Nanobody design against an Mrr domain-containing protein

The target, a type IV restriction endonuclease Mrr domain-containing protein or possibly one domain of it: MNRSLPESQEHQDLVSMMVRHFEKEGYTAINADIPGMTKPAIIYGTNRNHVPDLTAMKSSTFIILEAETSDTILDDHTTSQWSLFADAARKAGGEFHVVVPKGSRSVAEQRAANLGISIDTIWTPK

The starting binder, a 114-residue nanobody: QVQLVESGGGLVQVGGSLRLSCVVSGSILPNSLMGWYRQAPGKRREMVADIFYTGFTMYAGSVKGRFTISRDNAKKTSYLQMNNVKPEDTGVYYCRLNQSQDYWGQGTQVTVSS

The two are predicted to dock like this:
Amino acid sequence: MNRSLPESQEHQDLVSMMVRHFEKEGYTAINADIPGMTKPAIIYGTNRNHVPDLTAMKSSTFIILEAETSDTILDDHTTSQWSLFADAARKAGGEFHVVVPKGSRSVAEQRAANLGISIDTIWTPK
Amino acid sequence: QVQLVESGGGLVQVGGSLRLSCVVSGSILPNSLMGWYRQAPGKRREMVADIFYTGFTMYAGSVKGRFTISRDNAKKTSYLQMNNVKPEDTGVYYCRLNQSQDYWGQGTQVTVSS
């Protein structure tokens, strides 16, 4: 497990927001890497392994979701995570989602394009 | 109505092997997720392995390399091959089917003895 910095309160708040939203919208099997919840399963990669911030099921669709703050979207750690999680989602027949702060959608879209990956949904707070 | 029945549990020596089976009665949808979970006394039920309809598998770190999940859609069955078992593998093993909703079996006891 290789995150270069401790998770910030903003990062945890984004994950918690998505947990509440997914619960409200009827997602099941919600696991989240925040205090008081069951962590998602580790995803094994060739070079690095990562634990998603959140996994869930929407009907039979597996969702892997990662939260990023505006100052971490471009980090090397984020490159490793997004590449691994997008590939795992594709292999599972599921979806890769990202949540970012308000105003960071365009940066996340550009980063995904630069990495050559698809993000199925980018979430932002209102 | 969908029902899941586990079998194959029992007593196994440390380092040994055991194969669990889970048969689904009723309809399985094409996009279903099958899995195995376990629960030791006083602990939360934990994921052991998942197998997606695509054949993609995921494992808990504690069992990766030792356990193998598979599914036979024609027989509506999932299997958990448990190799090189350890005392911490002791618990009740539950089969899971997630499709339009979550279905769970009643569980089968696995006890690892020295």
């Amino acid at each position: 497990m290789n995150r270069s910095l401790p998770e910030s309160q903003e990062h945890q708040d984004l994950v918690s927001m998505m947990v509440r939203h997914f619960e409200k919208e009827g997602y099941t099997a919600i696991n989240a890497d925040i205090p008081g919840m069951t962590k998602p399963a580790i995803i094994y990669g060739t070079n690095r392994n990562h634990v998603p911030d959140l996994t869930a099921m929407k009907s039979s669709t597996f969702i892997i979701l990662e939260a990023e703050t505006s100052d971490t979207i471009l980090d090397d750690h984020t490159t490793s995570q997004w590449s691994l999680f997008a590939d795992a989602a594709r292999k599972a027949g599921g979806e890769f989602h990202v949540v970012v702060p308000k105003g960071s959608r365009s940066v996340a879209e550009q980063r995904a394009a630069n990495l050559g990956i698809s993000i199925d949904t980018i979430w932002t707070p209102k | 109505q969908v029902q899941l029945v586990e079998s194959g549990g029992g007593l196994v020596q440390v380092g040994g092997s055991l194969r669990l089976s889970c048969v689904v009665s009723g309809s399985i949808l094409p996009n279903s997720l099958m899995g195995w979970y376990r629960q030791a006394p006083g602990k939360r039920r934990e994921m052991v392995a998942d197998i997606f309809y695509t054949g993609f598998t995921m494992y808990a770190g504690s069992v990766k390399g030792r356990f193998t999940i598979s599914r036979d859609n024609a027989k509506k069955t999932s299997y958990l091959q448990m190799n090189n078992v350890k005392p911490e593998d002791t618990g009740v093993y539950y089969c899971r089917l997630n499709q339009s909703q979550d279905y769970w079996g009643q569980g089968t006891q696995v006890t690892v003895s020295s």

The site combines a target helix (Ala88, Lys91, Ala92), strand residues Met57 and Phe62, and neighboring loops that include Ala41, Ile43, Tyr44 and Ser60. The nanobody begins with Phe52, Thr54, Phe56 and Met58 of its CDR2 loop spread across the helix, Phe62 and Ile43. Its Asn31 in CDR1 meets Ser60, Asn98 in CDR3 meets Met57, and framework residues Met47 and Lys64 meet Ala41 and Tyr44, respectively. Numbering runs sequentially along each chain, without an antibody scheme.

However plausible they look, all structures and outcomes here are predictions, not measurements. Each round swaps binder residues in the current lead, initially the starting design, and is judged against that lead.

Round 1. Phe56Leu, in CDR2, ranks lower. The original ring lies against Ala88, Lys91 and Ala92 of the target helix, whereas the leucine variant cannot be docked with confidence. Leucine is also hydrophobic, so the inference is that this surface prefers a broad, flat side chain to a smaller, branched one.

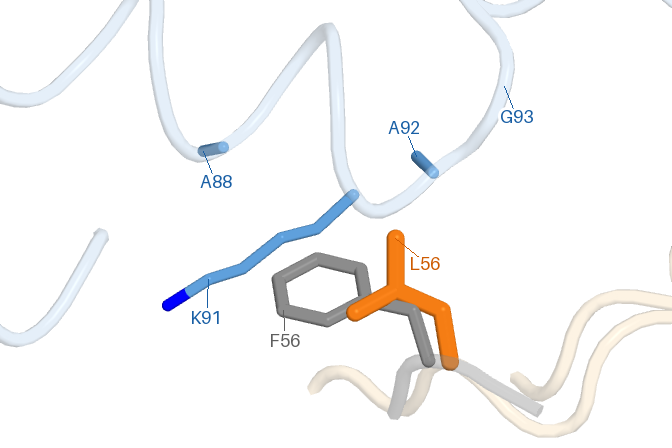
Phe56Leu overlaid on the earlier pose near target Ala88, Lys91 and Ala92, with the old side chain gray, the new one orange and target residues blue. Dashes in these pictures mark polar contacts in a single prediction; the text counts only contacts that most of the models share.

Round 2. Phe56Arg is also expected to hurt. A flexible, positively charged chain replaces the ring on the helix, and no reliable binding arrangement emerges. The target's alanines offer nothing to pair with that charge, and its Lys91 may repel it. The starting design remains the current lead.

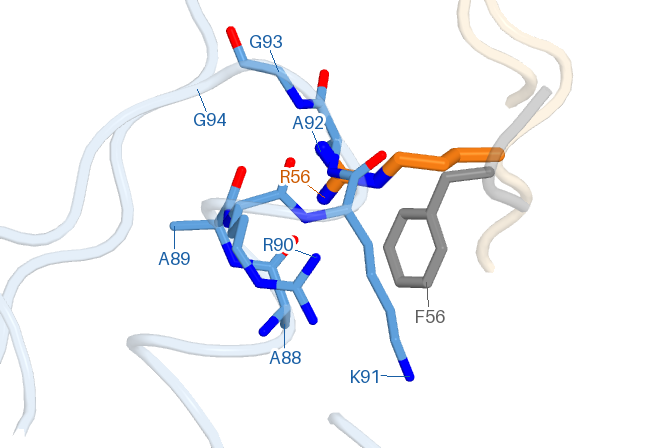
Phe56Arg overlaid on the earlier pose, beside target residues Ala88 through Gly94.

Round 3. Asn98Val, in CDR3, ranks much higher and becomes the current lead. Both side chains rest against the target's Met57, so the partner stays the same while the chemistry changes. Asparagine's amide is costly to shield from water without a hydrogen-bond partner, and nonpolar valine probably suits the methionine better.

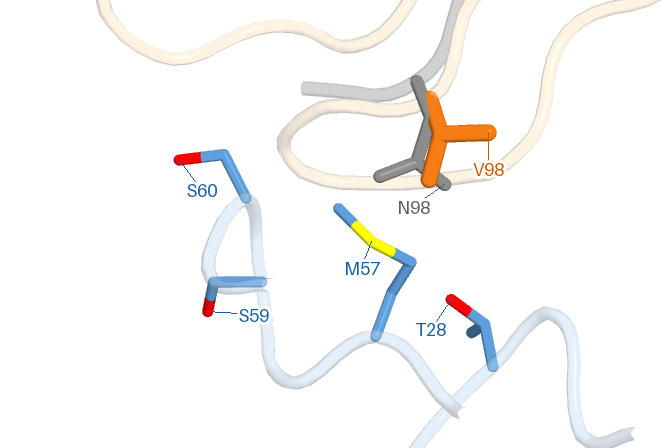
Asn98Val with target Thr28, Met57, Ser59 and Ser60.

Round 4. Phe52Arg with Phe56Asp is predicted to be severely damaging. Binder Phe52 ordinarily touches target Phe62 and Ala92, while Phe56 covers the adjacent helix surface. With both CDR2 rings gone, the binder's placement becomes uncertain. Charges plausibly fit this largely nonpolar patch poorly, though the two effects cannot be separated.

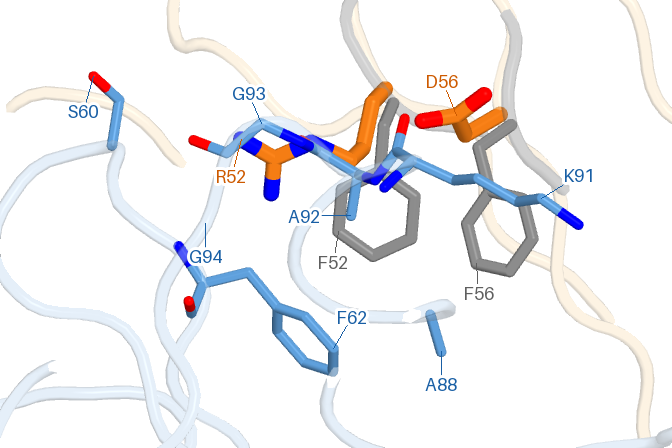
Phe52Arg and Phe56Asp overlaid on the earlier pose, near target Phe62, Ala88, Lys91 and Ala92.

Round 5. Pro30Ser, in CDR1, is computed to be favorable and joins Val98 in the current lead. Neither proline nor serine makes lasting contact with the target, so contacts do not explain the gain. Releasing proline's backbone constraint might let the loop settle more comfortably.

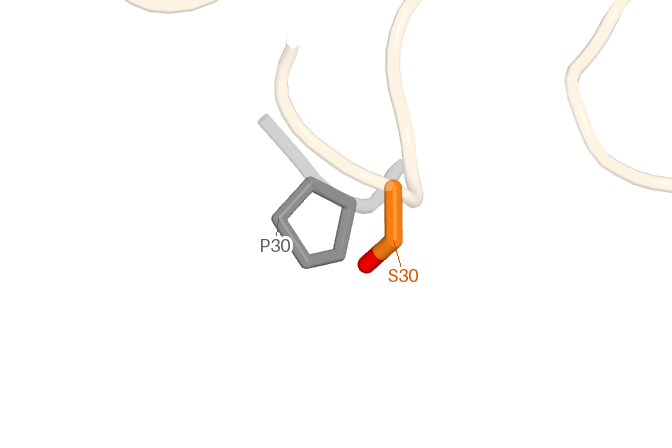
Pro30Ser, with no target residue near enough to draw.

Round 6. Phe52Leu together with Gln99Met ranks far lower. In the current lead, Phe52 sits against target Phe62 and Ala92, while Gln99 in CDR3 only grazes Ser59 and Ser60. The variant has no dependable pose. Losing the contact between aromatic rings is the likelier cause, but neither swap is tested alone.

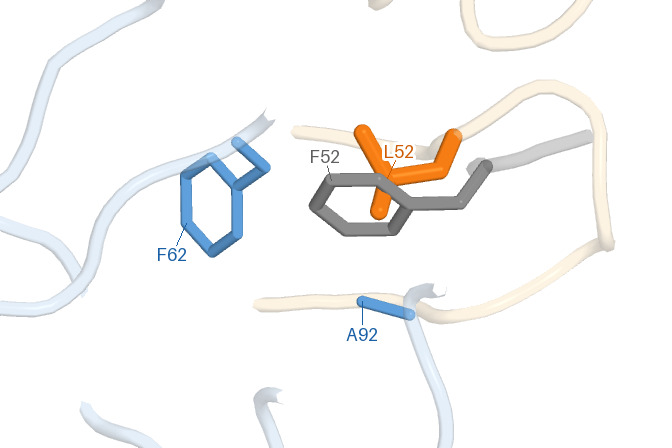
Phe52Leu beside target Phe62 and Ala92.

Round 7. Phe56Leu, now made alongside Ser30 and Val98, is expected to hurt badly. Once again, removing the ring from target Ala88, Lys91 and Ala92 leaves the complex poorly defined. The gains in the other loops apparently cannot make up for it.

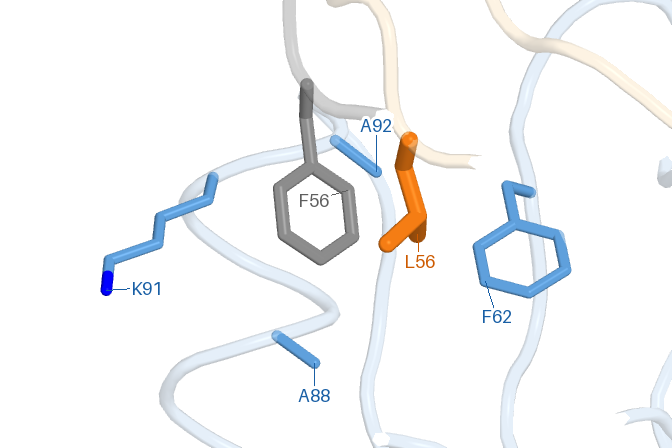
Phe56Leu with target Phe62, Ala88, Lys91 and Ala92.

Round 8. Asn31His plus Phe56Pro is computed to be strongly unfavorable. Asn31 only brushes target Ser60 in the current lead, while Phe56 covers the helix, and the variant finds no convincing placement. Proline removes the aromatic surface and restricts the backbone, which could account for the result. Histidine's share is unknown.

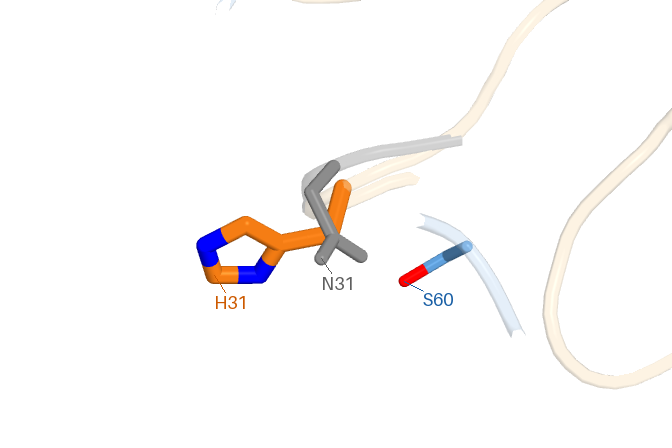
Asn31His overlaid on the earlier pose, near target Ser60.

Round 9. Phe56Leu paired with Gln99Tyr ranks much lower. The lead's helix contact at 56 and light touch on target Ser59 and Ser60 at 99 give way to an uncertain complex. Leucine alone does comparable harm in round 7, so this result shows only that tyrosine does not rescue it.

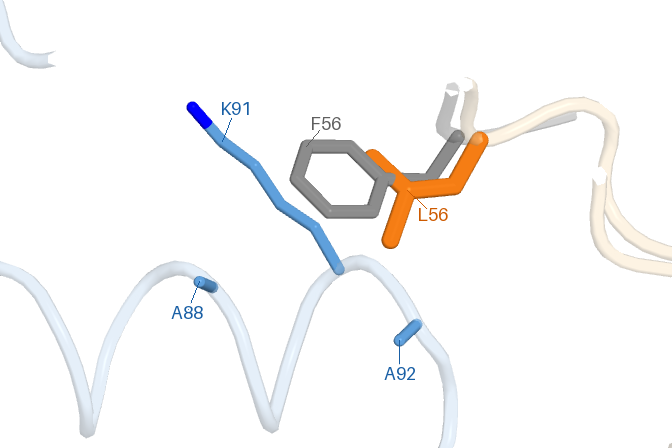
Phe56Leu overlaid on the earlier pose, near target Ala88, Lys91 and Ala92.

Round 10. Phe52Leu with Tyr53Phe, both in CDR2, is predicted to be highly damaging. Before the swaps, Phe52 meets target Phe62 and Ala92, and Tyr53 lies against Gly93. Afterward, no trustworthy pose is found. Leucine at 52 is shared with round 6 and so draws suspicion, although the lost hydroxyl at 53 may also matter.

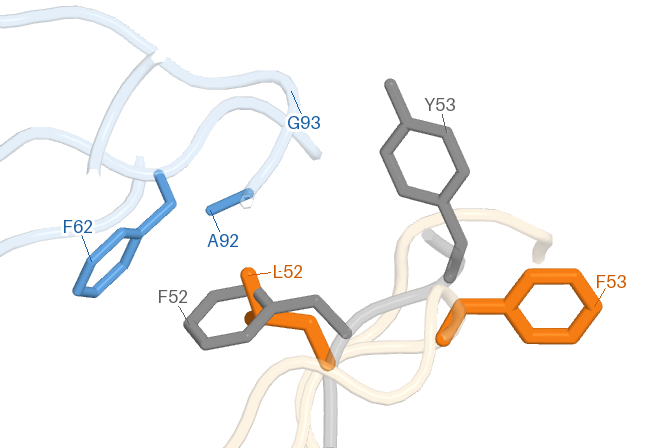
Phe52Leu and Tyr53Phe with target Phe62, Ala92 and Gly93.

Round 11. Tyr53His combined with Phe56Tyr is predicted to be advantageous, and both enter the current lead. His53 only skims target Ala92 and Gly93, where tyrosine rested more fully on Gly93. Tyr56 keeps phenylalanine's contacts with Ala88, Lys91 and Ala92, consistent with the helix favoring an aromatic ring. The contacts do not reveal which swap supplies the gain.

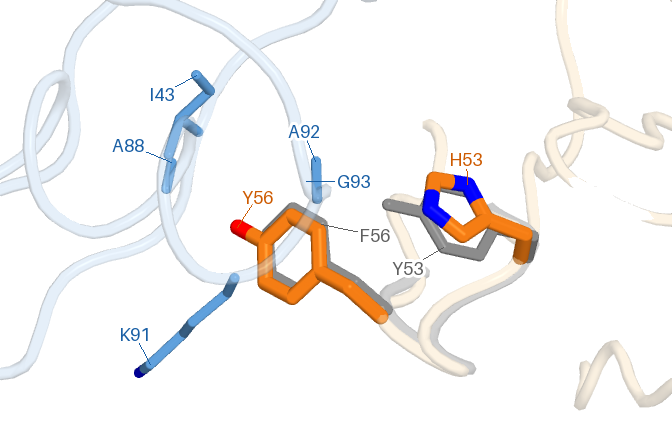
Tyr53His and Phe56Tyr with target Ile43, Ala88, Lys91, Ala92 and Gly93.

Round 12. Thr54Val, in CDR2, ranks far lower. Threonine hydrogen-bonds to the backbone of target Lys91 and also touches Ala92. Valine has nearly the same shape and keeps the Ala92 contact, but it has a methyl in place of the hydroxyl, so the lost bond is the likely cause. A new contact between binder Arg96 and target Ala29 does not compensate.

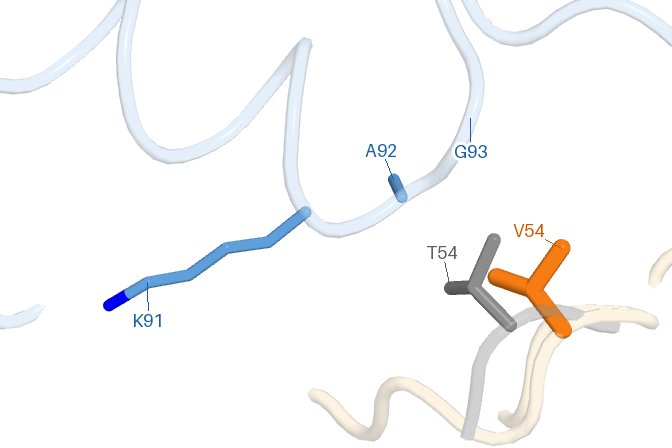
Thr54Val beside target Lys91, Ala92 and Gly93.

Round 13. Ser32Gly with Met58Leu is expected to help, and the pair is carried forward. In CDR1, Gly32 comes lightly against target Ser60, where serine had no regular partner. In CDR2, Leu58 keeps methionine's contact with target Ile43 but gives up Ala41 and Phe62. A more pliable CDR1 or a neater fit against Ile43 could be responsible, but neither swap can take the credit alone.

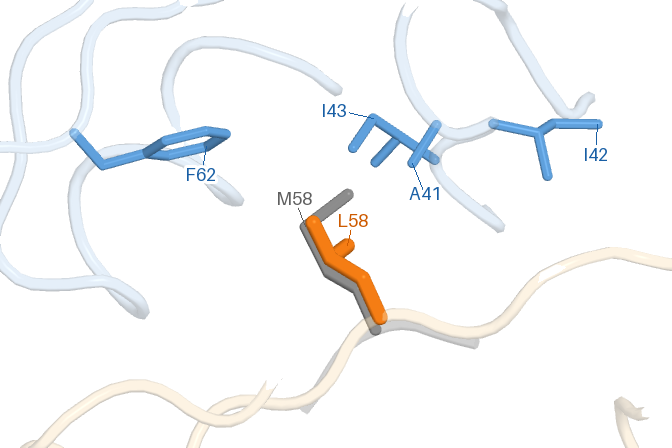
Met58Leu with target Ala41, Ile42, Ile43 and Phe62.

Round 14. Asn31Arg plus Gln99Tyr ranks about level with the current lead, which is kept. Arg31 makes slighter contact with target Ser60 than asparagine does, while Tyr99 settles against Ser60, which glutamine only grazes along with Ser59. This polar loop seems to accept larger side chains without rewarding them.

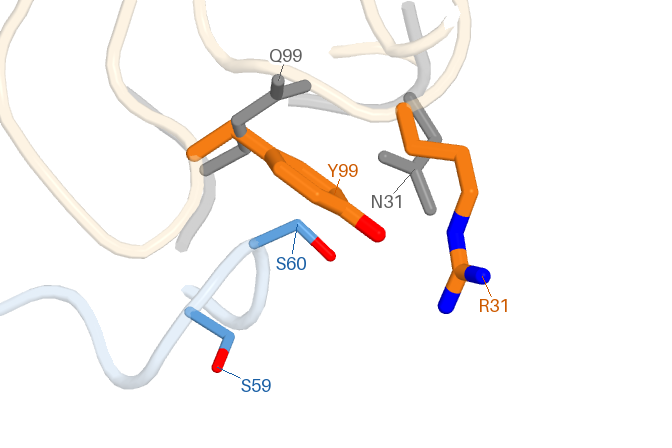
Asn31Arg and Gln99Tyr near target Ser59 and Ser60.

Round 15. Gln99Tyr with Gln101Arg, both in CDR3, is predicted to be tolerated but brings no gain, so neither is adopted. Tyrosine again firms up the contact with target Ser60. Arg101 just reaches target Thr28, whereas glutamine has no consistent partner. These contacts are probably too peripheral to matter much.

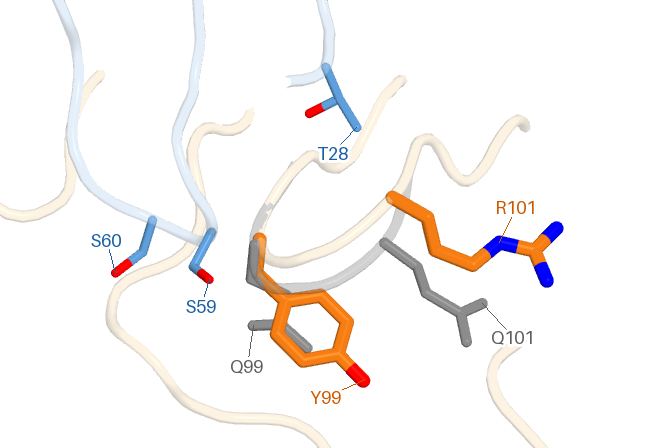
Gln99Tyr and Gln101Arg with target Thr28, Ser59 and Ser60.

Round 16. Gln99Tyr alone is computed to be neutral, and the current lead stands. The ring rests on target Ser60 in place of glutamine's faint contacts, while binder Met47 loses touch with target Ala41. The changes might offset each other, or a small, polar serine may simply offer a ring little to gain.

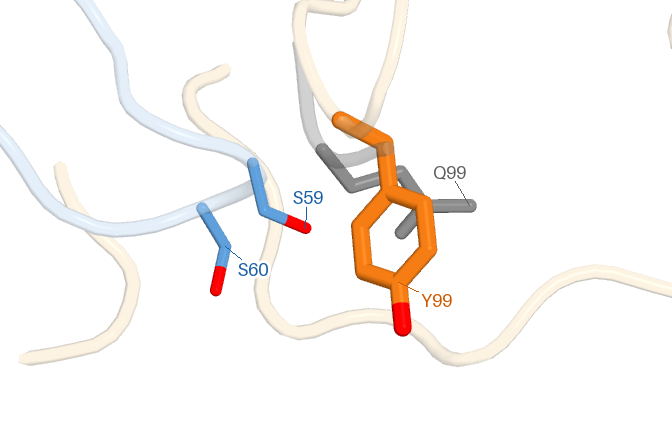
Gln99Tyr beside target Ser59 and Ser60.

Round 17. Gln101Arg by itself leaves the ranking essentially unchanged and is not kept. Neither side chain engages the target steadily, and the touch on Thr28 from round 15 does not recur. The added charge appears to find no useful partner.

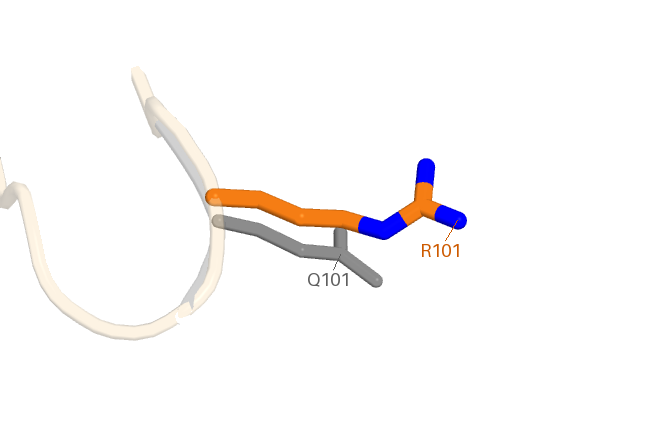
Gln101Arg, with no target residue close enough to show.

The best design overall comes from round 13 and carries Pro30Ser, Ser32Gly, Tyr53His, Phe56Tyr, Met58Leu and Asn98Val. It ranks far above the start, and its interface is predicted with confidence.

Its sequence is: QVQLVESGGGLVQVGGSLRLSCVVSGSILSNGLMGWYRQAPGKRREMVADIFHTGYTLYAGSVKGRFTISRDNAKKTSYLQMNNVKPEDTGVYYCRLVQSQDYWGQGTQVTVSS

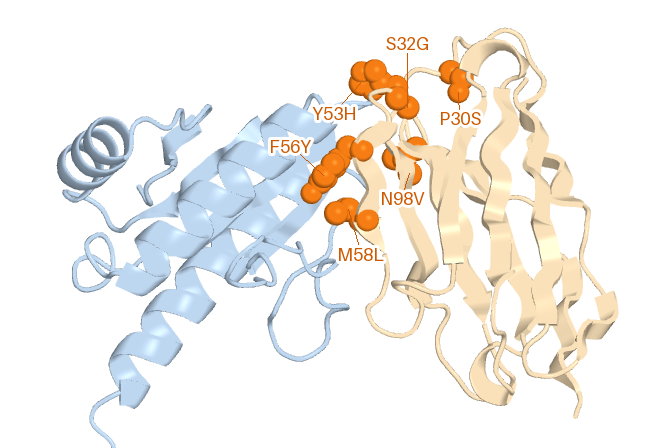
The final complex, with the target pale blue, the binder pale orange and side chains that differ from the start as orange spheres.

The predictions favor a binder that holds the target helix through CDR2. Position 56 calls for an aromatic ring, phenylalanine or tyrosine, over target Ala88, Lys91 and Ala92. Position 54 calls for threonine's hydroxyl to bond with the Lys91 backbone. Phenylalanine at 52, against target Phe62 and Ala92, is worth keeping, although it is only ever replaced alongside another swap.

Around this core, the predictions favor nonpolar partners for nonpolar target residues, most clearly valine at 98 against Met57, which binder Leu33 also touches in the final design. Leucine at 58 fits against Ile43, though it and Gly32 are supported only as a pair, as are His53 and Tyr56. Serine is preferred to proline at 30 despite having no steady target contact. Framework Met47 and Lys64 retain their contacts with Ala41 and Tyr44 but go untested.

The computed results argue against replacing the rings at 52 and 56 with aliphatic or charged side chains, and against removing the hydroxyl at 54. The bulkier side chains tried at 31, 99 and 101, toward the target's Ser60 and Thr28, offer no predicted benefit.